# Designing a nanobody against an SCP2 domain-containing protein

The target was a bacterial SCP2 domain-containing protein.

Target sequence: MSETATAVQQIFDGMPERLNKGAAQGLDCVIQYELTGEGGGSHHTVIKDGSCEVVEGTHAKPSMTVTMDASDFVDMTQGRLDGMTAFMSGKLKVSGDMGLAMRLQTLFA

Starting nanobody, numbered sequentially along the chain: QVQLVESGGGLVQPGGSLRLSCAASGSFTENTLHGWYRQAPGKQRELVAHITGGGYTNYADSVKGRFTISRDNAKNTVYLQMNSLKPEDTAVYYCNEVYYYYDEDEGGYKAPGDSWGQGTQVTVSS

Predicted complex (target, then binder):
Amino acid sequence: MSETATAVQQIFDGMPERLNKGAAQGLDCVIQYELTGEGGGSHHTVIKDGSCEVVEGTHAKPSMTVTMDASDFVDMTQGRLDGMTAFMSGKLKVSGDMGLAMRLQTLFA
Amino acid sequence: QVQLVESGGGLVQPGGSLRLSCAASGSFTENTLHGWYRQAPGKQRELVAHITGGGYTNYADSVKGRFTISRDNAKNTVYLQMNSLKPEDTAVYYCNEVYYYYDEDEGGYKAPGDSWGQGTQVTVSS
Repeated sequence: MSETATAVQQIFDGMPERLNKGAAQGLDCVIQYELTGEGGGSHHTVIKDGSCEVVEGTHAKPSMTVTMDASDFVDMTQGRLDGMTAFMSGKLKVSGDMGLAMRLQTLFA
Repeated sequence: QVQLVESGGGLVQPGGSLRLSCAASGSFTENTLHGWYRQAPGKQRELVAHITGGGYTNYADSVKGRFTISRDNAKNTVYLQMNSLKPEDTAVYYCNEVYYYYDEDEGGYKAPGDSWGQGTQVTVSS
């Protein structure tokens, strides 16, 4: 397994613990992640009742989808790439609920 | 290119209120995202609040419940109502606008650029 694939797995495994429960109050949504390139794959997070469950694969009807290269995703999650910078440069592609996408900055800080 | 001009900063005592305004030279649409950021001396610029074209808001934990972001599309102006101000809120406050559009060929939103204002000073001291 590549270093990127290992880092991606660790990030998703840790998401339930990193979730900002206060910011997640009242959310009932599914966030799809489509990571491209080496170490990529499909994951989605189900956020409900202030908690988050991570599921491998593609959800049939996600609230929003994040698409980015796996190594850029790792950089962003680890603070080496700013989320707004990634969005504006095209490294982070967003579809679906844009309001939810903007909340991601505070959900997993 | 969009120009942003902040106003409404000043000196205020702890517990006081200020309302910041950010006037934009361009029209607001549902695809214009606005934010307030702040930078205290010796610190990195940090997010304070965002508002989307649809009216959805997001706040930093440090200001939640005290600050309210809003926008007036008829006046092309974004506001930040700051209540219960603390010395820790002392900073230069910057307005930001991001334009984005949906790219049907790639199936996602794109943001080709942003604009920043020059900033307005807020000082909270006794």

All structures and effects on binding described here were predicted by computer, not measured in the laboratory.

## 1. Y109L and D114E

The first mutant carried two CDR3 edits, Y109L and D114E. Y109 had packed against target F87, V94, S95 and M98, with a backbone hydrogen bond to V94, while D114 lay against target M88. The mutant was predicted to bind worse and could not be placed reliably. Leucine probably covered less surface than the aromatic ring, though the edits were not separated.

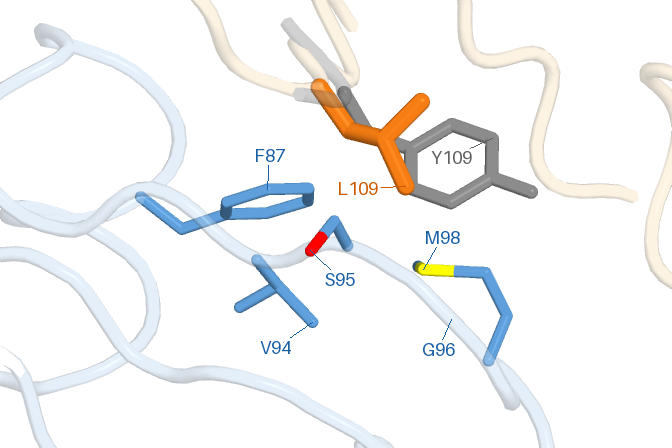
Y109L is shown near target F87, V94 and M98, with the old side chain gray, the new one orange and target residues blue. Throughout, dashed lines are the polar contacts of just the one model drawn; the discussion ignores those that don't recur across predictions.

## 2. E106Y

E106Y changed a CDR3 glutamate that only grazed target K93. The result was a predicted gain, and the mutant became the current lead. Y106 packed against K93 and hydrogen-bonded to it through the backbone. A broad ring lying along the lysine's hydrocarbon stem plausibly steadied the loop.

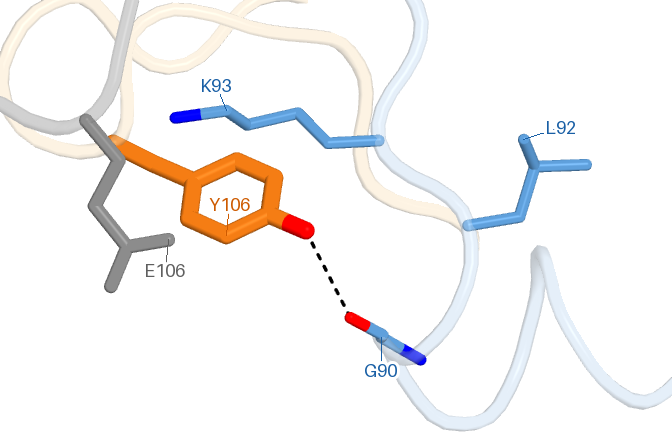
E106Y is shown with target G90, L92 and K93.

## 3. Y59M and V98L

Y59M in CDR2 and V98L in CDR3 replaced residues in faint contact with target T106 and M84, respectively. Predicted binding was essentially unchanged, so neither edit was kept. M59 made no lasting contact, while L98 rested on target M88, apparently trading one hydrophobic neighbor for another.

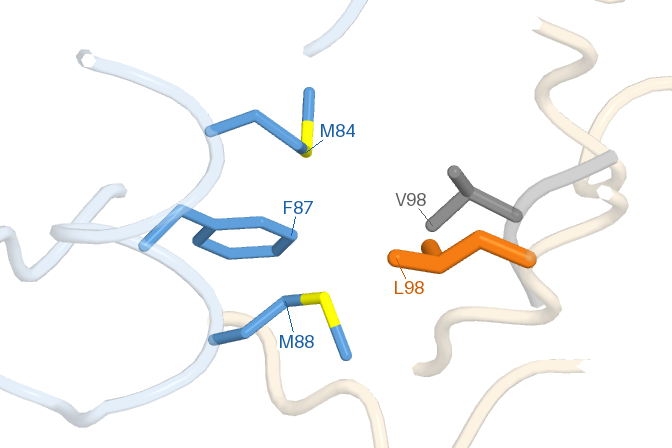
V98L is shown with target M84, F87 and M88.

## 4. G108I

G108I added a branched side chain where CDR3 skimmed the target strand at K93, V94 and S95. A large predicted loss followed, and no reliable binding position emerged. Isoleucine may have crowded the strand or restricted a backbone turn that glycine allowed.

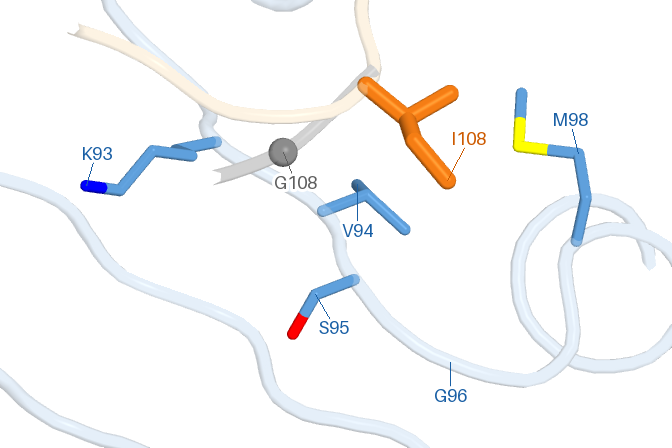
G108I is shown near target K93, V94 and S95, with the mutant laid onto the earlier design's pose.

## 5. A111M

A111 in CDR3 had packed against target F87, and A111M lengthened it. This mutant was predicted to bind far worse than the current lead, with no convincing fit to the target. Although methionine is hydrophobic, the space beside F87 probably suited only a small residue.

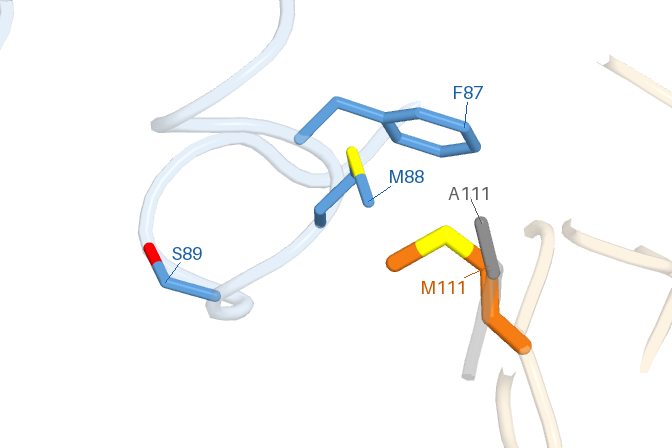
A111M is shown with target F87, M88 and S89.

## 6. T52D and G108Y

T52D altered a CDR2 residue resting on target M102, and G108Y put a ring at the glycine bordering target K93 to S95. The pair brought a large predicted loss and left the binding position uncertain. Given the G108I result, bulk at 108 was the likelier cause.

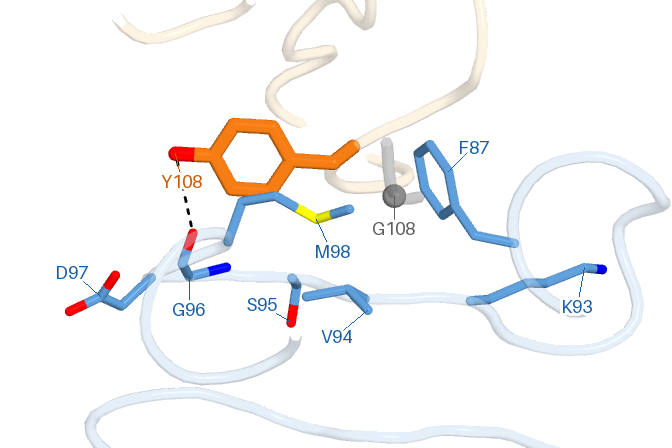
G108Y is shown with target F87 and K93 through M98.

## 7. L33K, G108S and K110F

This mutant combined L33K in CDR1 with G108S and K110F in CDR3. L33 had packed against target M102, G108 had skimmed the target strand, and K110 had brushed target F87. It was predicted to bind worse.

K33 lay against target M84 and M102, S108 packed on target K93 and hydrogen-bonded to the V94 backbone, and F110 still only brushed F87. Binder Y100 and Y102 picked up contacts with target M102 and S95, respectively, but Y106 lost its hydrogen bond to K93. Placing a charge between methionines may have cost more than the new contacts repaid.

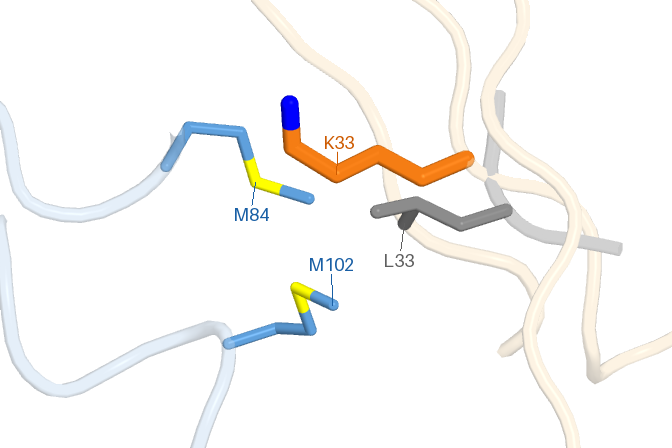
L33K is shown with target M84 and M102.

## 8. L33I and H50L

L33I reshaped the CDR1 side chain on target M102, while H50L replaced a CDR2 histidine that barely reached target M102 and Q105. Together they gave a predicted gain and formed the new lead. I33 stayed on M102, L50 packed against target M84, and binder Y56 gained contact with target T106. Two aliphatic residues likely suited this methionine-rich surface, though their separate shares were unknown.

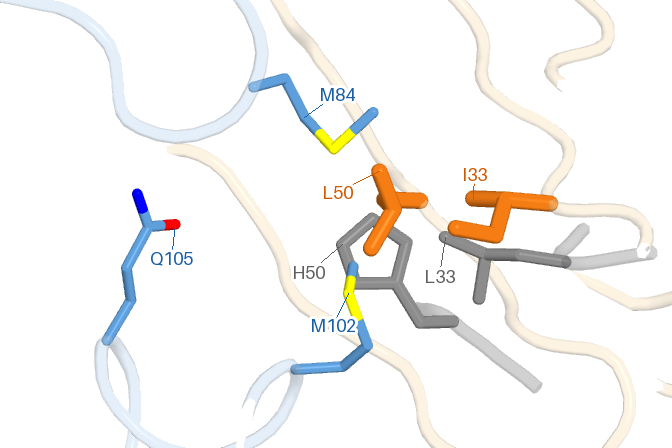
L33I and H50L are shown with target M84, M102 and Q105.

## 9. Y109G

Y109G removed the CDR3 ring that packed against target F87, V94, S95 and M98, at a residue hydrogen-bonded to the backbones of target V94 and G96. The predicted loss was large. The nanobody adopted a different pose, in which G109 merely grazed G96. This single edit suggested that the tyrosine anchored the loop, holding its backbone against the target strand.

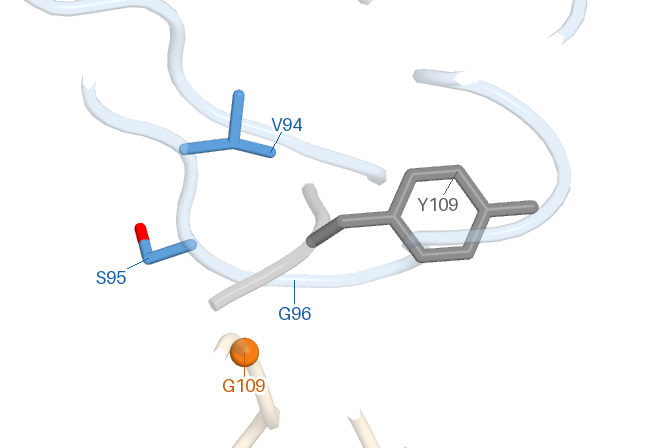
Y109G is shown near target V94, S95 and G96, with the old binder laid onto the new pose.

## 10. V98Y and G107E

In CDR3, V98Y enlarged a residue packed against target M84 and M88, and G107E added a charge at a glycine lightly touching target K93 and S95. The mutant was predicted to bind worse than the current lead. Y98 retained only M88, binder A111 lost its packing on target F87, and E107 remained peripheral. The large ring may have shifted the loop, although the glutamate could also have contributed.

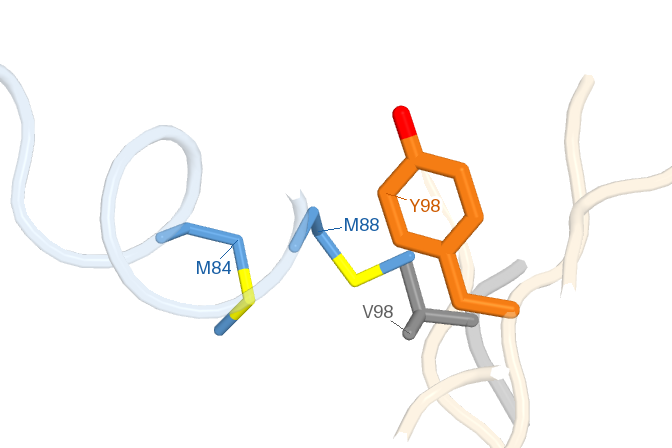
V98Y is shown with target M84 and M88.

## 11. Y56F and G108Y

Y56F removed the hydroxyl from a CDR2 residue that packed against target M102, R103 and T106 and hydrogen-bonded to T106. It was paired with G108Y, beside target K93 to S95. The outcome was a large predicted loss, with no dependable pose. Every mutant with a bulky residue at 108 had behaved this way, so little could be inferred about Y56F.

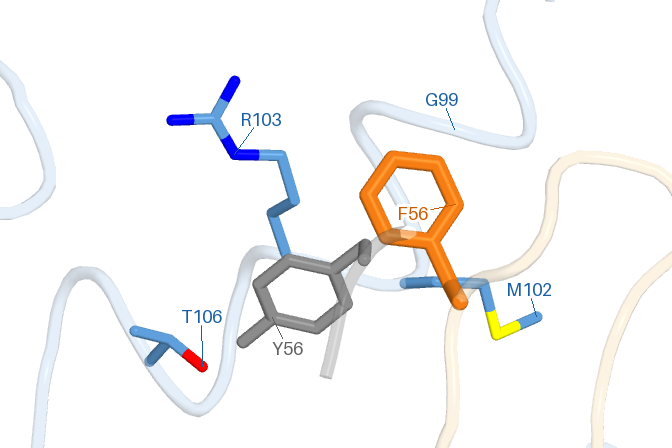
Y56F is shown with target G99, M102, R103 and T106.

## 12. T52D and N58L

T52D and N58L both lay in CDR2, where T52 had packed against target M102 and N58 had hydrogen-bonded to target Q105 and T106. This mutant was predicted to bind better and took over as the current lead.

D52 only grazed target G99 and M102, L58 packed against Q105, and binder Y56 lost its packing on T106. The contacts did not readily explain the gain, though exposed hydrogen bonds may be worth little when water can replace them. Tolerance of D52 here further implicated G108Y in mutant 6.

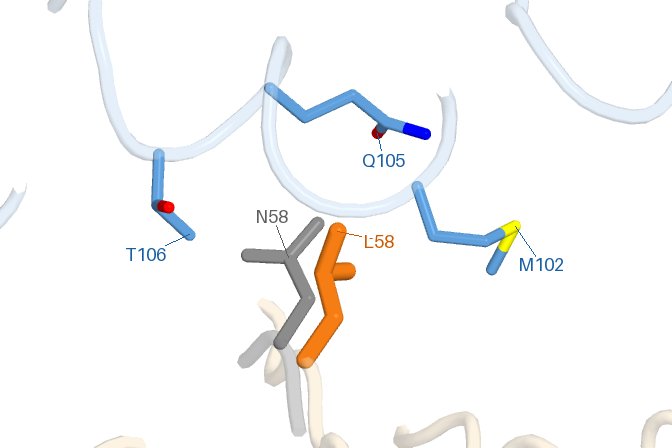
N58L is shown with target M102, Q105 and T106.

## 13. Y100R, G107D and D114L

Three CDR3 edits came together: Y100R, G107D and D114L. Y100 had packed against target F87 and M98, G107 had skimmed target K93 and S95, and D114 had rested on target M88. The combination was predicted to bind far worse. R100 kept F87 but lost M98, while the other two positions kept their contacts. A charge replacing a ring on a hydrophobic patch was the most plausible cause, though it was not tested alone.

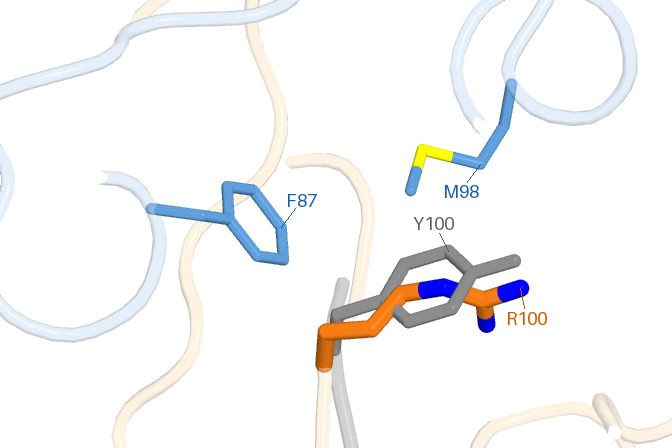
Y100R is shown with target F87 and M98.

## 14. G108S and G113R

G108S and G113R replaced CDR3 glycines in light contact with the target's K93 to S95 strand and M88, respectively. There was no clear predicted gain or loss, and the current lead stood. S108 packed against K93, binder Y106 again lost its hydrogen bond to that lysine, and R113 still barely reached M88. Serine seemed small enough to fit, but perhaps only exchanged one interaction for another.

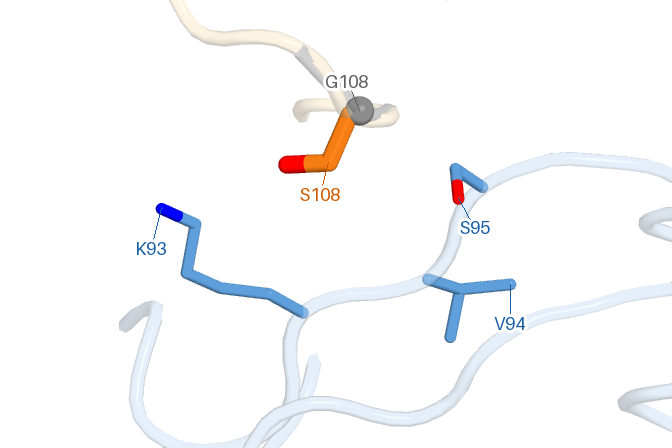
G108S is shown with target K93, V94 and S95.

## 15. Y56F, Y99K and A111S

Y56F in CDR2 was joined by Y99K and A111S in CDR3. Y56 had packed against target M102 and R103 and hydrogen-bonded to target T106, Y99 had no persistent target contact, and A111 had touched target F87 and M88. A predicted gain made this mutant the current lead.

F56 packed against M102, R103 and T106, K99 stayed out of contact, and the still-small S111 kept only M88. Nonpolar packing on T106 may have outweighed the lost hydrogen bond, but no edit could be credited individually.

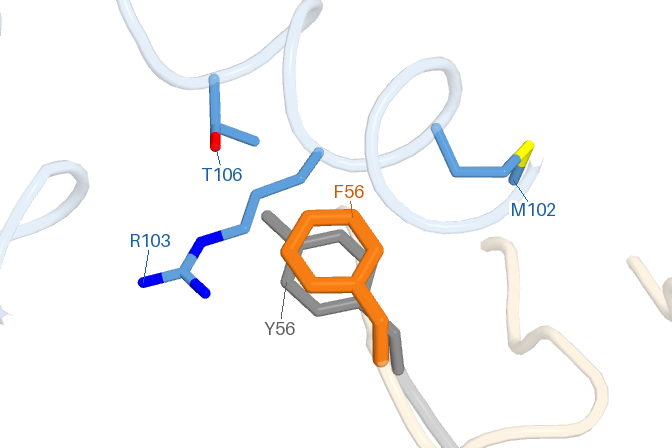
Y56F is shown with target M102, R103 and T106.

## 16. F56L

F56L substituted a smaller aliphatic side chain for the CDR2 ring spanning target M102, R103 and T106. The edit produced a predicted loss and was not kept. L56 retained M102 and R103 but no longer packed on T106, suggesting that the ring's reach mattered as well as its hydrophobicity.

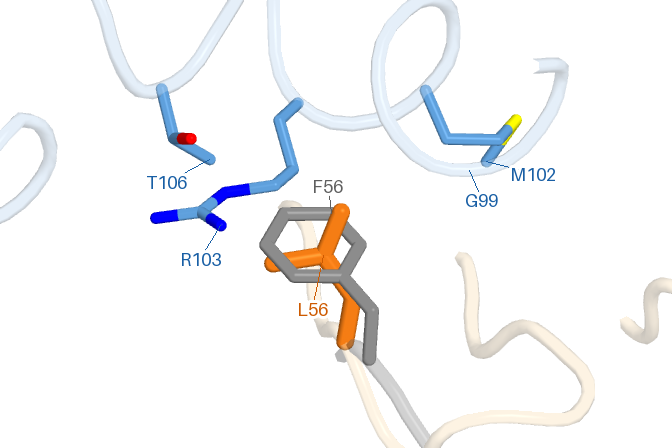
F56L is shown with target G99, M102, R103 and T106.

## The final design

Mutant 15 was the best overall, carrying L33I, H50L, T52D, Y56F, N58L, Y99K, E106Y and A111S. It was predicted to bind far better than the starting nanobody, with a confidently modelled interface.

Final sequence: QVQLVESGGGLVQPGGSLRLSCAASGSFTENTIHGWYRQAPGKQRELVALIDGGGFTLYADSVKGRFTISRDNAKNTVYLQMNSLKPEDTAVYYCNEVKYYYDEDYGGYKSPGDSWGQGTQVTVSS

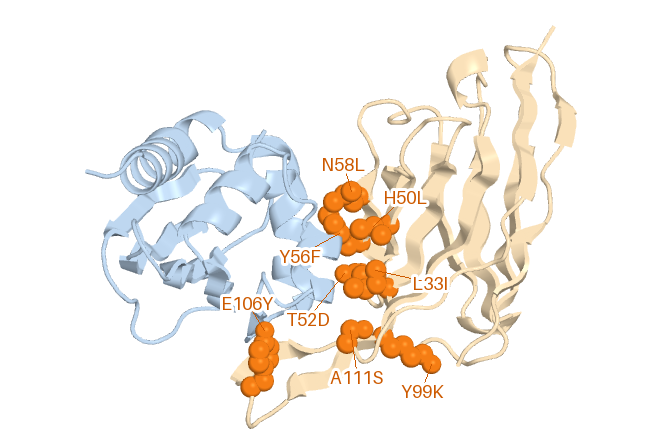
The final complex is shown with the target pale blue, the binder pale orange and side chains that differ from the start as orange spheres.

## What the target wants from a binder

The predictions favored nonpolar cover for the target's methionine-rich surface. Aliphatic binder residues I33 and L50 met target M84 and M102, while V98 met M84 and M88. Along the target helix, the preferred combination placed an aromatic ring at binder position 56 across M102, R103 and T106, and leucine at 58 against Q105 and T106.

In CDR3, the predictions favored tyrosines: Y100 on target F87 and M98, Y106 on target K93, and Y109 packed on F87 and M98 while hydrogen-bonding to the backbone of target V94 and G96. Single edits supported the choices at 56, 106 and 109 most directly.

They argued against bulk at binder positions 108 and 111, where glycine or serine and alanine or serine, respectively, were accommodated, and against shrinking the rings at 56 and 109. Less certainly, because those edits came in combinations, they disfavored positive charge at 33 or 100, a large ring at 98 and acidic residues at 107.